Reading a nanobody interface with a Clostridium protein

An aspartate on a strand of the target marks this site: its backbone pairs with the CDR3 loop of the binder, a nanobody, while nearby helical residues meet the other loops and the framework. The target is a large polyvalent protein associated domain-containing protein from Clostridium.

Target sequence: MKIRLCYRVEKEAGWGEDEHGNPTEVYSCVKLDCKTYNIPKQEYKELVEAGKKLTAVSFNIDEDLVTPITLNEYLDNMEEEQ

Starting nanobody: QVQLVESGGGLVQAGGSLRLSCAASRSGTIFLYVGWYRQAPGKQRELVADIITPRNTNYADSVKGRFTIARDNAKNTAYLQMNSLKPEDTAVYYCNAIVRQEEIWFLWGQGTQVTVSS

Predicted starting complex, target first:
Amino acid sequence: MKIRLCYRVEKEAGWGEDEHGNPTEVYSCVKLDCKTYNIPKQEYKELVEAGKKLTAVSFNIDEDLVTPITLNEYLDNMEEEQ
Amino acid sequence: QVQLVESGGGLVQAGGSLRLSCAASRSGTIFLYVGWYRQAPGKQRELVADIITPRNTNYADSVKGRFTIARDNAKNTAYLQMNSLKPEDTAVYYCNAIVRQEEIWFLWGQGTQVTVSS
């Protein structure tokens, strides 16, 4: 089973920039394979936190600048020019 | 398919030490994230320590200064060194990881019992 963990990297992290040079959020998604259909709620919460930490390391930022988001929010922002 | 196998648990007296290992079943497995969790009877599972890189480690307050997490991707193994053990450290310890082995996998080990007698 594939799972998508989606995150917003806050503008304070300095990774995003609009056409005027102003800081913006950046969006990232971690795609994982899991062996089960049914992930208990506590395990899913643990997975989201692990993915948040991994994302923070990937961007070389504090994890407090990485916010878990819904897939819908990710898709709404991935299709827009940044 | 890649699996995680914990070892190194057992019975130890208070003040003693144990080293837990979490081995990936396939060579060439890269640990991207490793977390050690523990669960005592009747309690919720709690994060004990995690690691992404040697410079990016985190520890629960209750184990800081006593436990050390490490990973060795050359050996496909992660470790939890537990020193100055206390009876309250008694629990089943679980290895949790995000690994790269062709694909990226989220995995749990089956757990290893640690019992600390006073």
């Amino acid at each position: 089973m594939k799972i998508r963990l989606c995150y917003r990297v806050e503008k304070e992290a300095g990774w995003g920039e609009d056409e005027h040079g102003n800081p913006t959020e950046v969006y990232s998604c971690v795609k994982l394979d899991c062996k089960t259909y049914n992930i208990p709620k506590q395990e899913y919460k643990e997975l989201v936190e692990a993915g948040k930490k991994l994302t923070a390391v990937s961007f070389n930022i504090d994890e407090d600048l990485v916010t878990p988001i819904t897939l819908n929010e990710y898709l709404d922002n991935m299709e827009e020019e940044q | 398919q890649v699996q995680l196998v914990e070892s190194g648990g057992g019975l130890v007296q208070a003040g003693g030490s144990l080293r837990l290992s979490c081995a990936a079943s396939r060579s060439g497995t890269i640990f991207l994230y490793v977390g050690w969790y523990r669960q005592a009877p009747g309690k919720q599972r709690e994060l004990v320590a995690d690691i992404i890189t040697p410079r990016n480690t985190n520890y629960a307050d209750s184990v800081k200064g006593r436990f050390t997490i490490a990973r060795d991707n050359a050996k496909n193994t992660a470790y939890l060194q537990m020193n100055s053990l206390k009876p309250e450290d008694t629990a089943v310890y679980y290895c949790n990881a995000i690994v790269r082995q062709e694909e990226i996998w989220f995995l749990w080990g089956q757990g290893t019992q640690v019992t600390v007698s006073s």

All structures and outcomes here are computed predictions, with no experimental check. Numbering runs sequentially along each chain and follows no antibody scheme. Replacements are always in the binder, and each trial is compared with the working design, the best so far.

Q: Tyr33 in CDR1 rests against target Ala50. How does binding shift, if at all, with Tyr33Gln?

A: It is predicted to shift downward. No reliable bound arrangement emerges, so contacts cannot explain the result, though glutamine may be a poor substitute for the ring's broad surface.

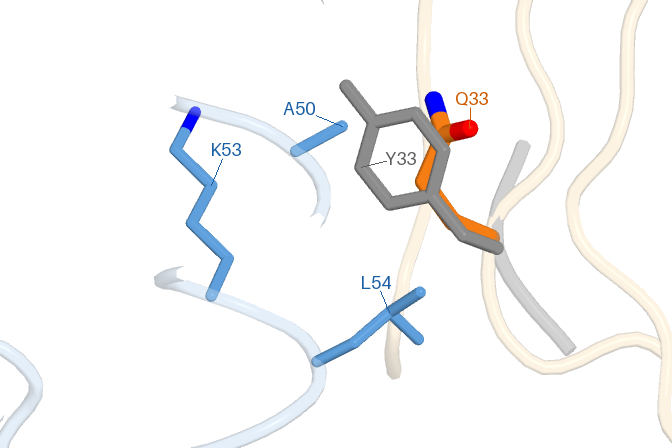
Tyr33Gln beside target Ala50, Lys53 and Leu54, with the old side chain gray, the new one orange and target residues blue. Throughout, dashed lines are the polar contacts of just the one model drawn; some don't hold up in repeat predictions, and the text doesn't count them.

Q: Ile98 in CDR3 touches target Ala50 and Leu54. Does binding get worse or better with Ile98Leu?

A: Most likely neither, by prediction. Leucine keeps only the Ala50 contact, but its similar size and greasiness apparently suffice. Ile98 stays.

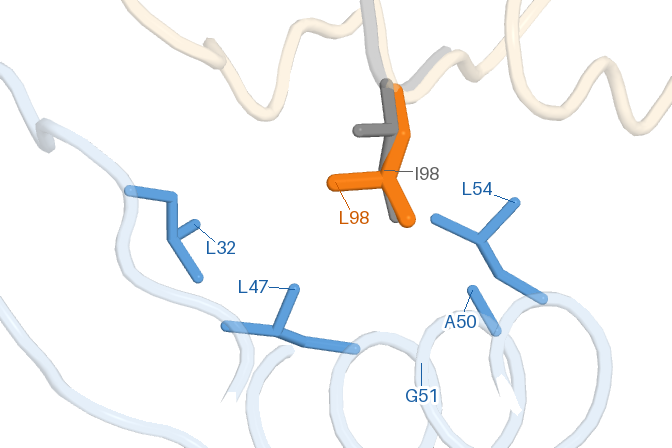
Ile98Leu among target Leu32, Leu47, Ala50 and Leu54.

Q: Ile52 in CDR2 lies against target Lys53, Leu54 and Val57. True or false: Ile52Val weakens binding?

A: False, predicted binding strengthens, and Val52 enters the working design. Valine reaches the same residues, perhaps fitting the helix more comfortably. In the binder's framework, Trp108 gains a hydrogen bond to target Glu43 as Arg45 loses its salt bridge to it.

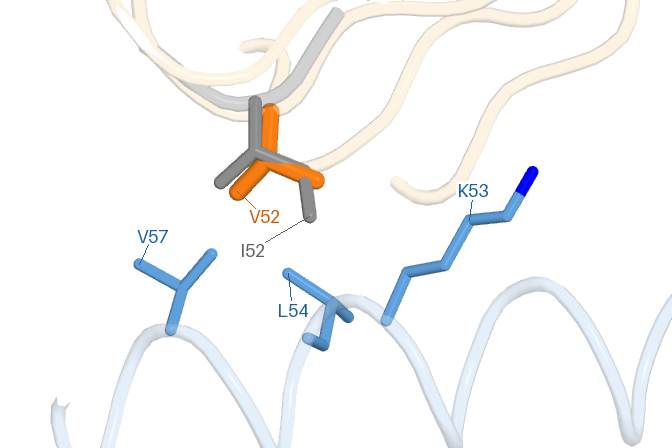
Ile52Val beside target Lys53, Leu54 and Val57.

Q: Asp50 in CDR2 forms a salt bridge with target Lys53. Glu103 in CDR3 forms one with target Lys2, but sits near the like-charged target Asp33. How does binding shift with Asp50Ser/Glu103His?

A: It shifts far downward in the prediction, and no dependable complex appears. Removing the acidic partners of these lysines is a plausible cause, though neither replacement can be blamed alone.

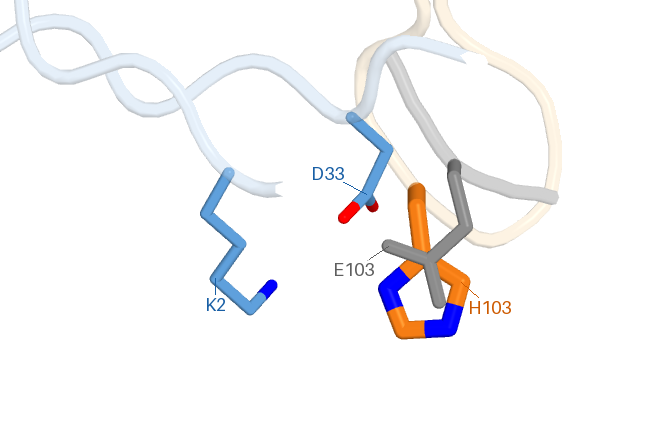
Glu103His near target Lys2 and Asp33.

Q: Tyr33 meets target Ala50, and Glu103 pairs with target Lys2. Is binding worse or better with Tyr33Val/Glu103Pro?

A: Worse, the prediction says. Val33 touches target Ala50 and Leu54, Pro103 leans on target Asp33 without the salt bridge, and binder Ile98 leaves Leu54. The missing ring or proline's constraint on the loop could be responsible.

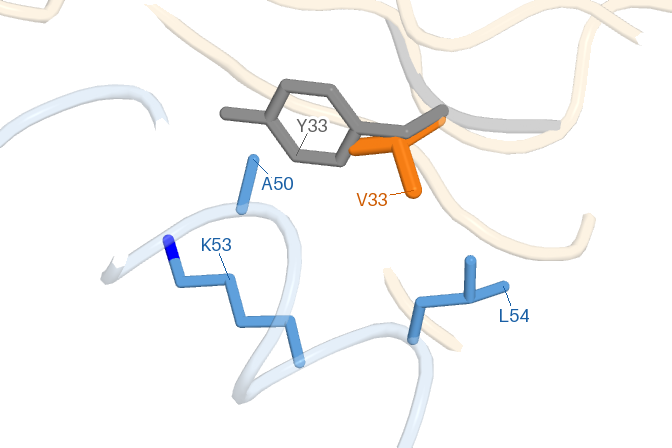
Tyr33Val beside target Ala50, Lys53 and Leu54.

Q: Phe106 in CDR3 pairs its backbone with target Asp33 and touches target Cys34 and Leu47. True or false: Phe106Tyr makes a weaker binder?

A: False, it makes a far stronger predicted binder and is carried forward. Tyrosine keeps the backbone pairing and Leu47, trades Cys34 for target Ile39 and Glu43, and hydrogen-bonds to Glu43. The added hydroxyl probably anchors the ring at the polar edge of a nonpolar patch. Binder Glu103 loses its bridge to Lys2, which suggests that bridge is dispensable.

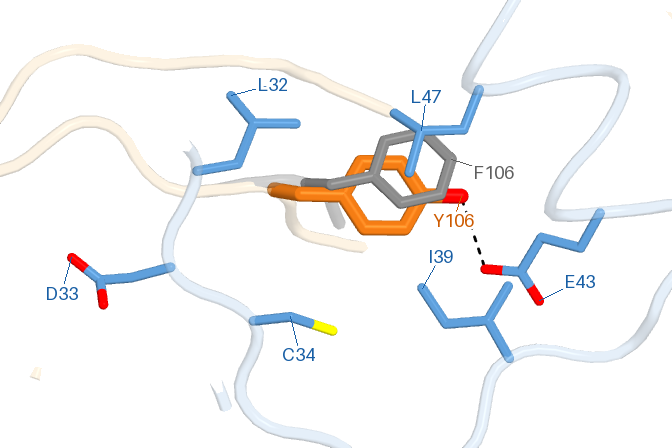
Phe106Tyr among target Asp33, Cys34, Ile39, Glu43 and Leu47.

Q: Thr53 in CDR2 grazes target Val57, and Leu107 in CDR3 rests on target Lys35. How does binding shift with Thr53Val/Leu107Trp?

A: Computed binding drops sharply. Both new residues keep those contacts, but binder Val2 loses its backbone hydrogen bond to Lys35 and binder Asn56 leaves Val57, despite gains elsewhere. The bulky tryptophan may nudge the binder out of place, though its effect is not isolated.

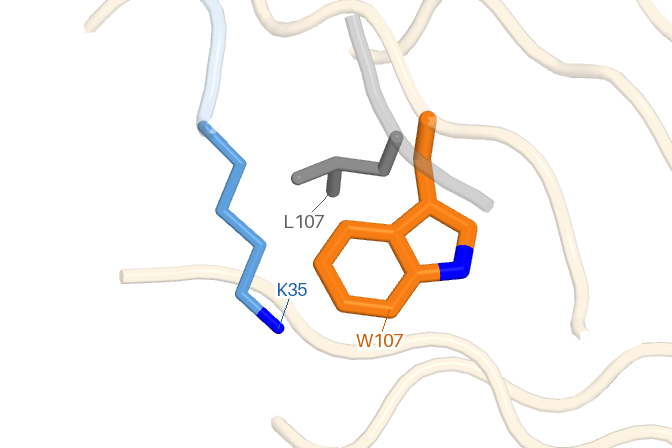
Leu107Trp beside target Lys35.

Q: Asp50 pairs with target Lys53, and Tyr106 hydrogen-bonds to target Glu43. Does binding get worse or better with Asp50Gln/Tyr106Met?

A: Far worse, by prediction, with no trustworthy placement on the target. Glutamine lacks the charge and methionine the ring and hydroxyl, and either loss could matter.

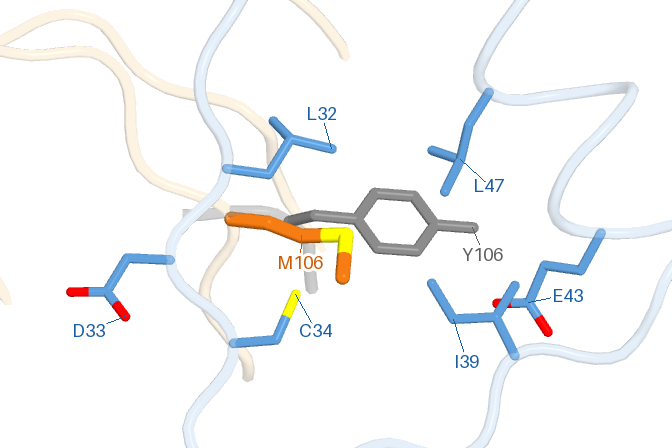
Tyr106Met among target Asp33, Ile39, Glu43 and Leu47.

Q: Asn56 in CDR2 sits against target Val57. True or false: Asn56Ile weakens binding?

A: True, predicted binding becomes much weaker. Isoleucine only brushes Val57, which binder Thr53 now contacts, and binder Tyr106 loses target Ile39. The branched side chain may disturb the loop's shape, however suitable it looks next to a valine.

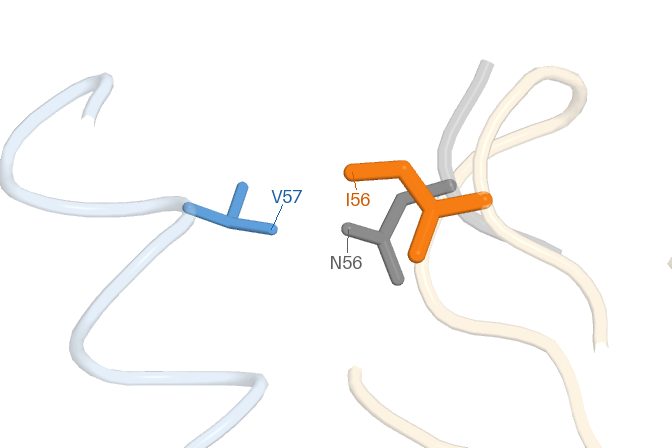
Asn56Ile beside target Val57.

Q: Ile104 in CDR3 touches target Leu32 and pairs its backbone with target Asp33. How does binding shift, if at all, with Ile104Tyr?

A: It hardly shifts in the prediction, so Ile104 stays. Tyrosine preserves both interactions, suggesting that the backbone matters more here than the side chain.

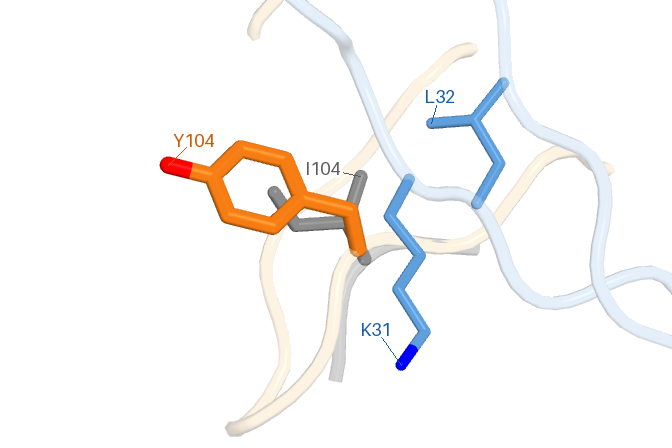
Ile104Tyr near target Lys31 and Leu32.

Q: Trp105 in CDR3 lies across target Asp33 and Lys35. Is binding worse or better with Trp105Asn?

A: Much worse, as modelled. Asparagine scarcely reaches Asp33, while binder Tyr106 and Leu107 lose target Ile39 and Lys35, respectively. The large ring probably both covers the target and steadies its neighbours.

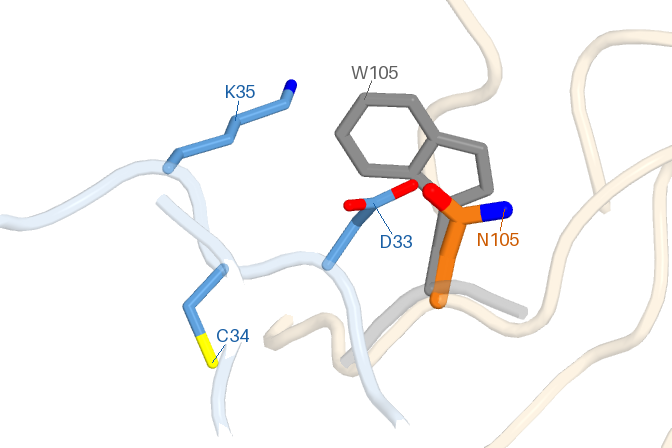
Trp105Asn beside target Asp33, Cys34 and Lys35.

Q: Glu103 sits near the negative charge of target Asp33, while Ile104 pairs with that residue's backbone and touches target Leu32. True or false: Glu103Thr/Ile104Asp makes a weaker binder?

A: False, it is predicted to be stronger, and both replacements join the working design. Thr103 hydrogen-bonds to Asp33, and Asp104 keeps the backbone pairing but gives up Leu32. Exchanging repulsion for a hydrogen bond may explain the gain, but neither replacement is tested alone.

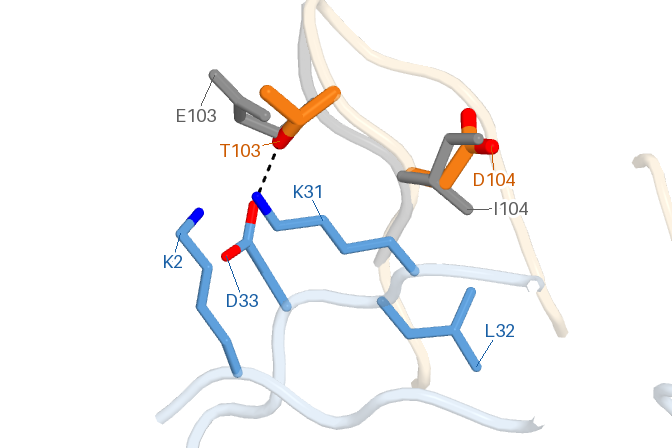
Glu103Thr/Ile104Asp near target Lys2, Lys31, Leu32 and Asp33.

Q: Val52 meets target Lys53, Leu54 and Val57, and Thr103 hydrogen-bonds to target Asp33. How does binding shift with Val52Ala/Thr103Val?

A: Predicted binding falls steeply. Alanine merely skims Lys53 and Val57, and Val103 touches Asp33 without the hydrogen bond. Alanine may be too small, the lost hydroxyl may matter, or both.

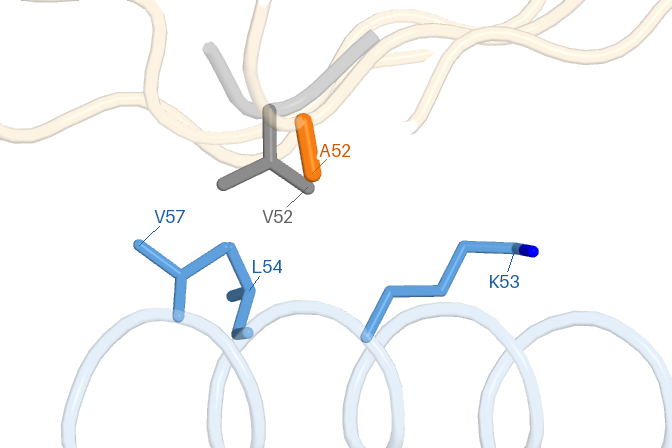
Val52Ala beside target Lys53, Leu54 and Val57.

Q: Tyr33 contacts target Ala50, and Asp50 bridges to target Lys53. Does binding get worse or better with Tyr33Ala/Asp50Phe?

A: Far worse is the prediction. Ala33 touches target Leu54, and Phe50 lies against Ala50 and Lys53. The new nonpolar contacts apparently cannot make up for removing the tyrosine and the salt bridge together.

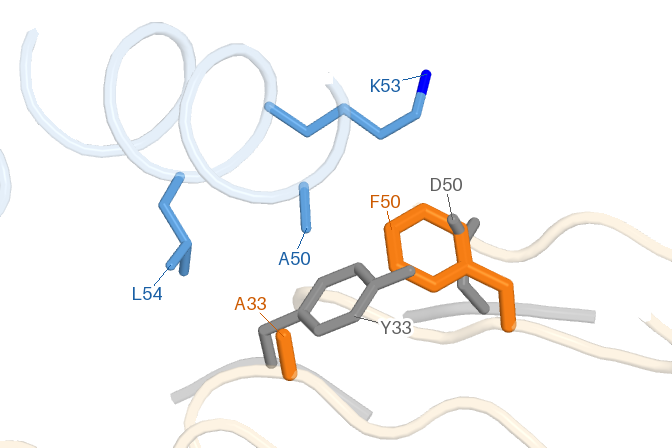
Tyr33Ala/Asp50Phe beside target Ala50, Lys53 and Leu54.

Q: Tyr33 rests on target Ala50, while Tyr106 nestles among target Leu32, Ile39 and Leu47 and hydrogen-bonds to Glu43. True or false: Tyr33Lys/Tyr106Phe weakens binding?

A: True, it is expected to become much weaker. Lys33 still reaches Ala50, but Phe106 loses Leu32, Ile39 and the bond to Glu43, and CDR2 contacts loosen. Undoing the earlier gain at 106 probably contributes, and a positive charge near target Lys53 may add to the cost.

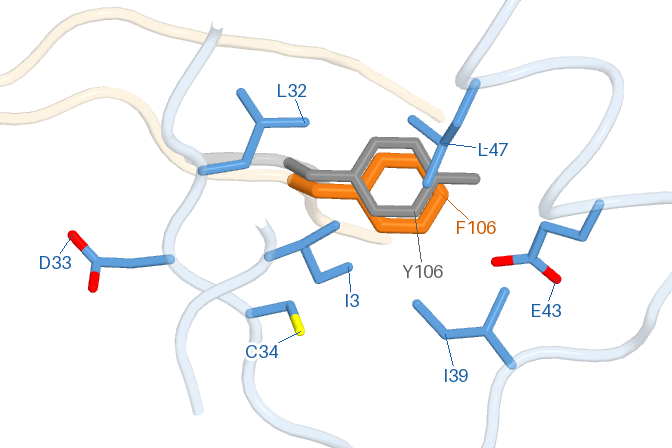
Tyr106Phe among target Leu32, Cys34, Ile39, Glu43 and Leu47.

Q: With Tyr33 against target Ala50 and Asp50 paired with target Lys53, how does Tyr33Phe/Asp50Val shift binding?

A: Far downward, as computed. Phenylalanine keeps Ala50, but Val50 finds no lasting contact with the target. The lost salt bridge seems the likelier cause, although the tyrosine hydroxyl may also count.

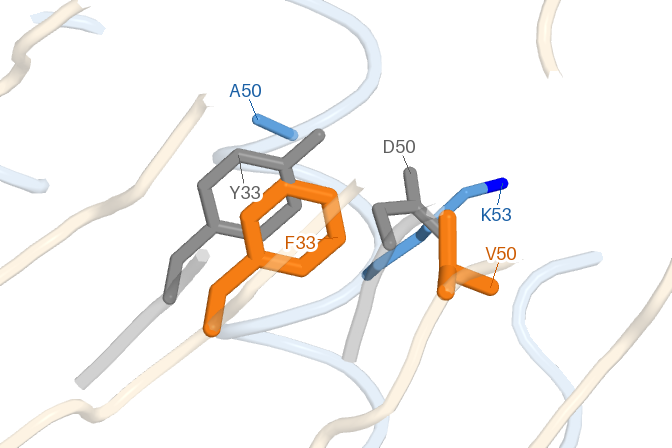
Tyr33Phe/Asp50Val beside target Ala50 and Lys53.

The best design of the series carries Ile52Val/Glu103Thr/Ile104Asp/Phe106Tyr. Its interface is confidently modelled, and its predicted binding is far better than that of the start.

Final nanobody: QVQLVESGGGLVQAGGSLRLSCAASRSGTIFLYVGWYRQAPGKQRELVADIVTPRNTNYADSVKGRFTIARDNAKNTAYLQMNSLKPEDTAVYYCNAIVRQETDWYLWGQGTQVTVSS

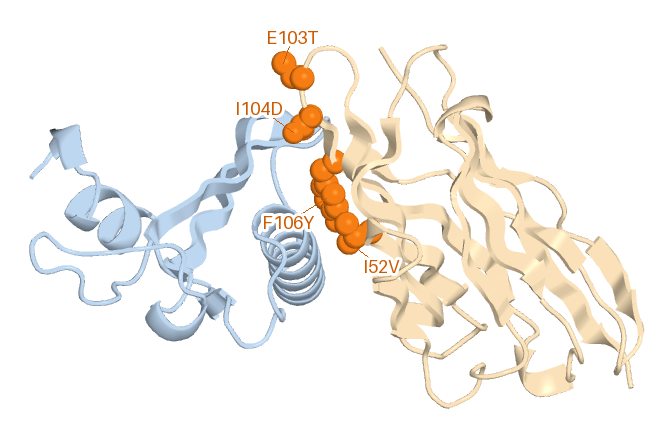
The final complex, with the target pale blue, the binder pale orange and side chains that differ from the start as orange spheres.

The predictions favor a CDR3 that pairs with the backbone of target Asp33 through binder positions 104 and 106. Tyrosine at 106 brings the clearest gain, meeting target Ile39 and Leu47 while hydrogen-bonding to Glu43, and tryptophan at 105 covers target Asp33 and Lys35. Position 104 tolerates varied side chains, and a small hydrogen-bonding threonine at 103 does well alongside Asp104.

Against the target's helical surface, the predictions favor tyrosine at binder position 33, a compact valine at 52, asparagine at 56 and an aspartate at 50 facing target Lys53. They argue against glutamine at 33, isoleucine at 56 and asparagine at 105. On the evidence of paired replacements only, they also discourage removing the charge at 50, shrinking 52 to alanine and enlarging 107 to tryptophan.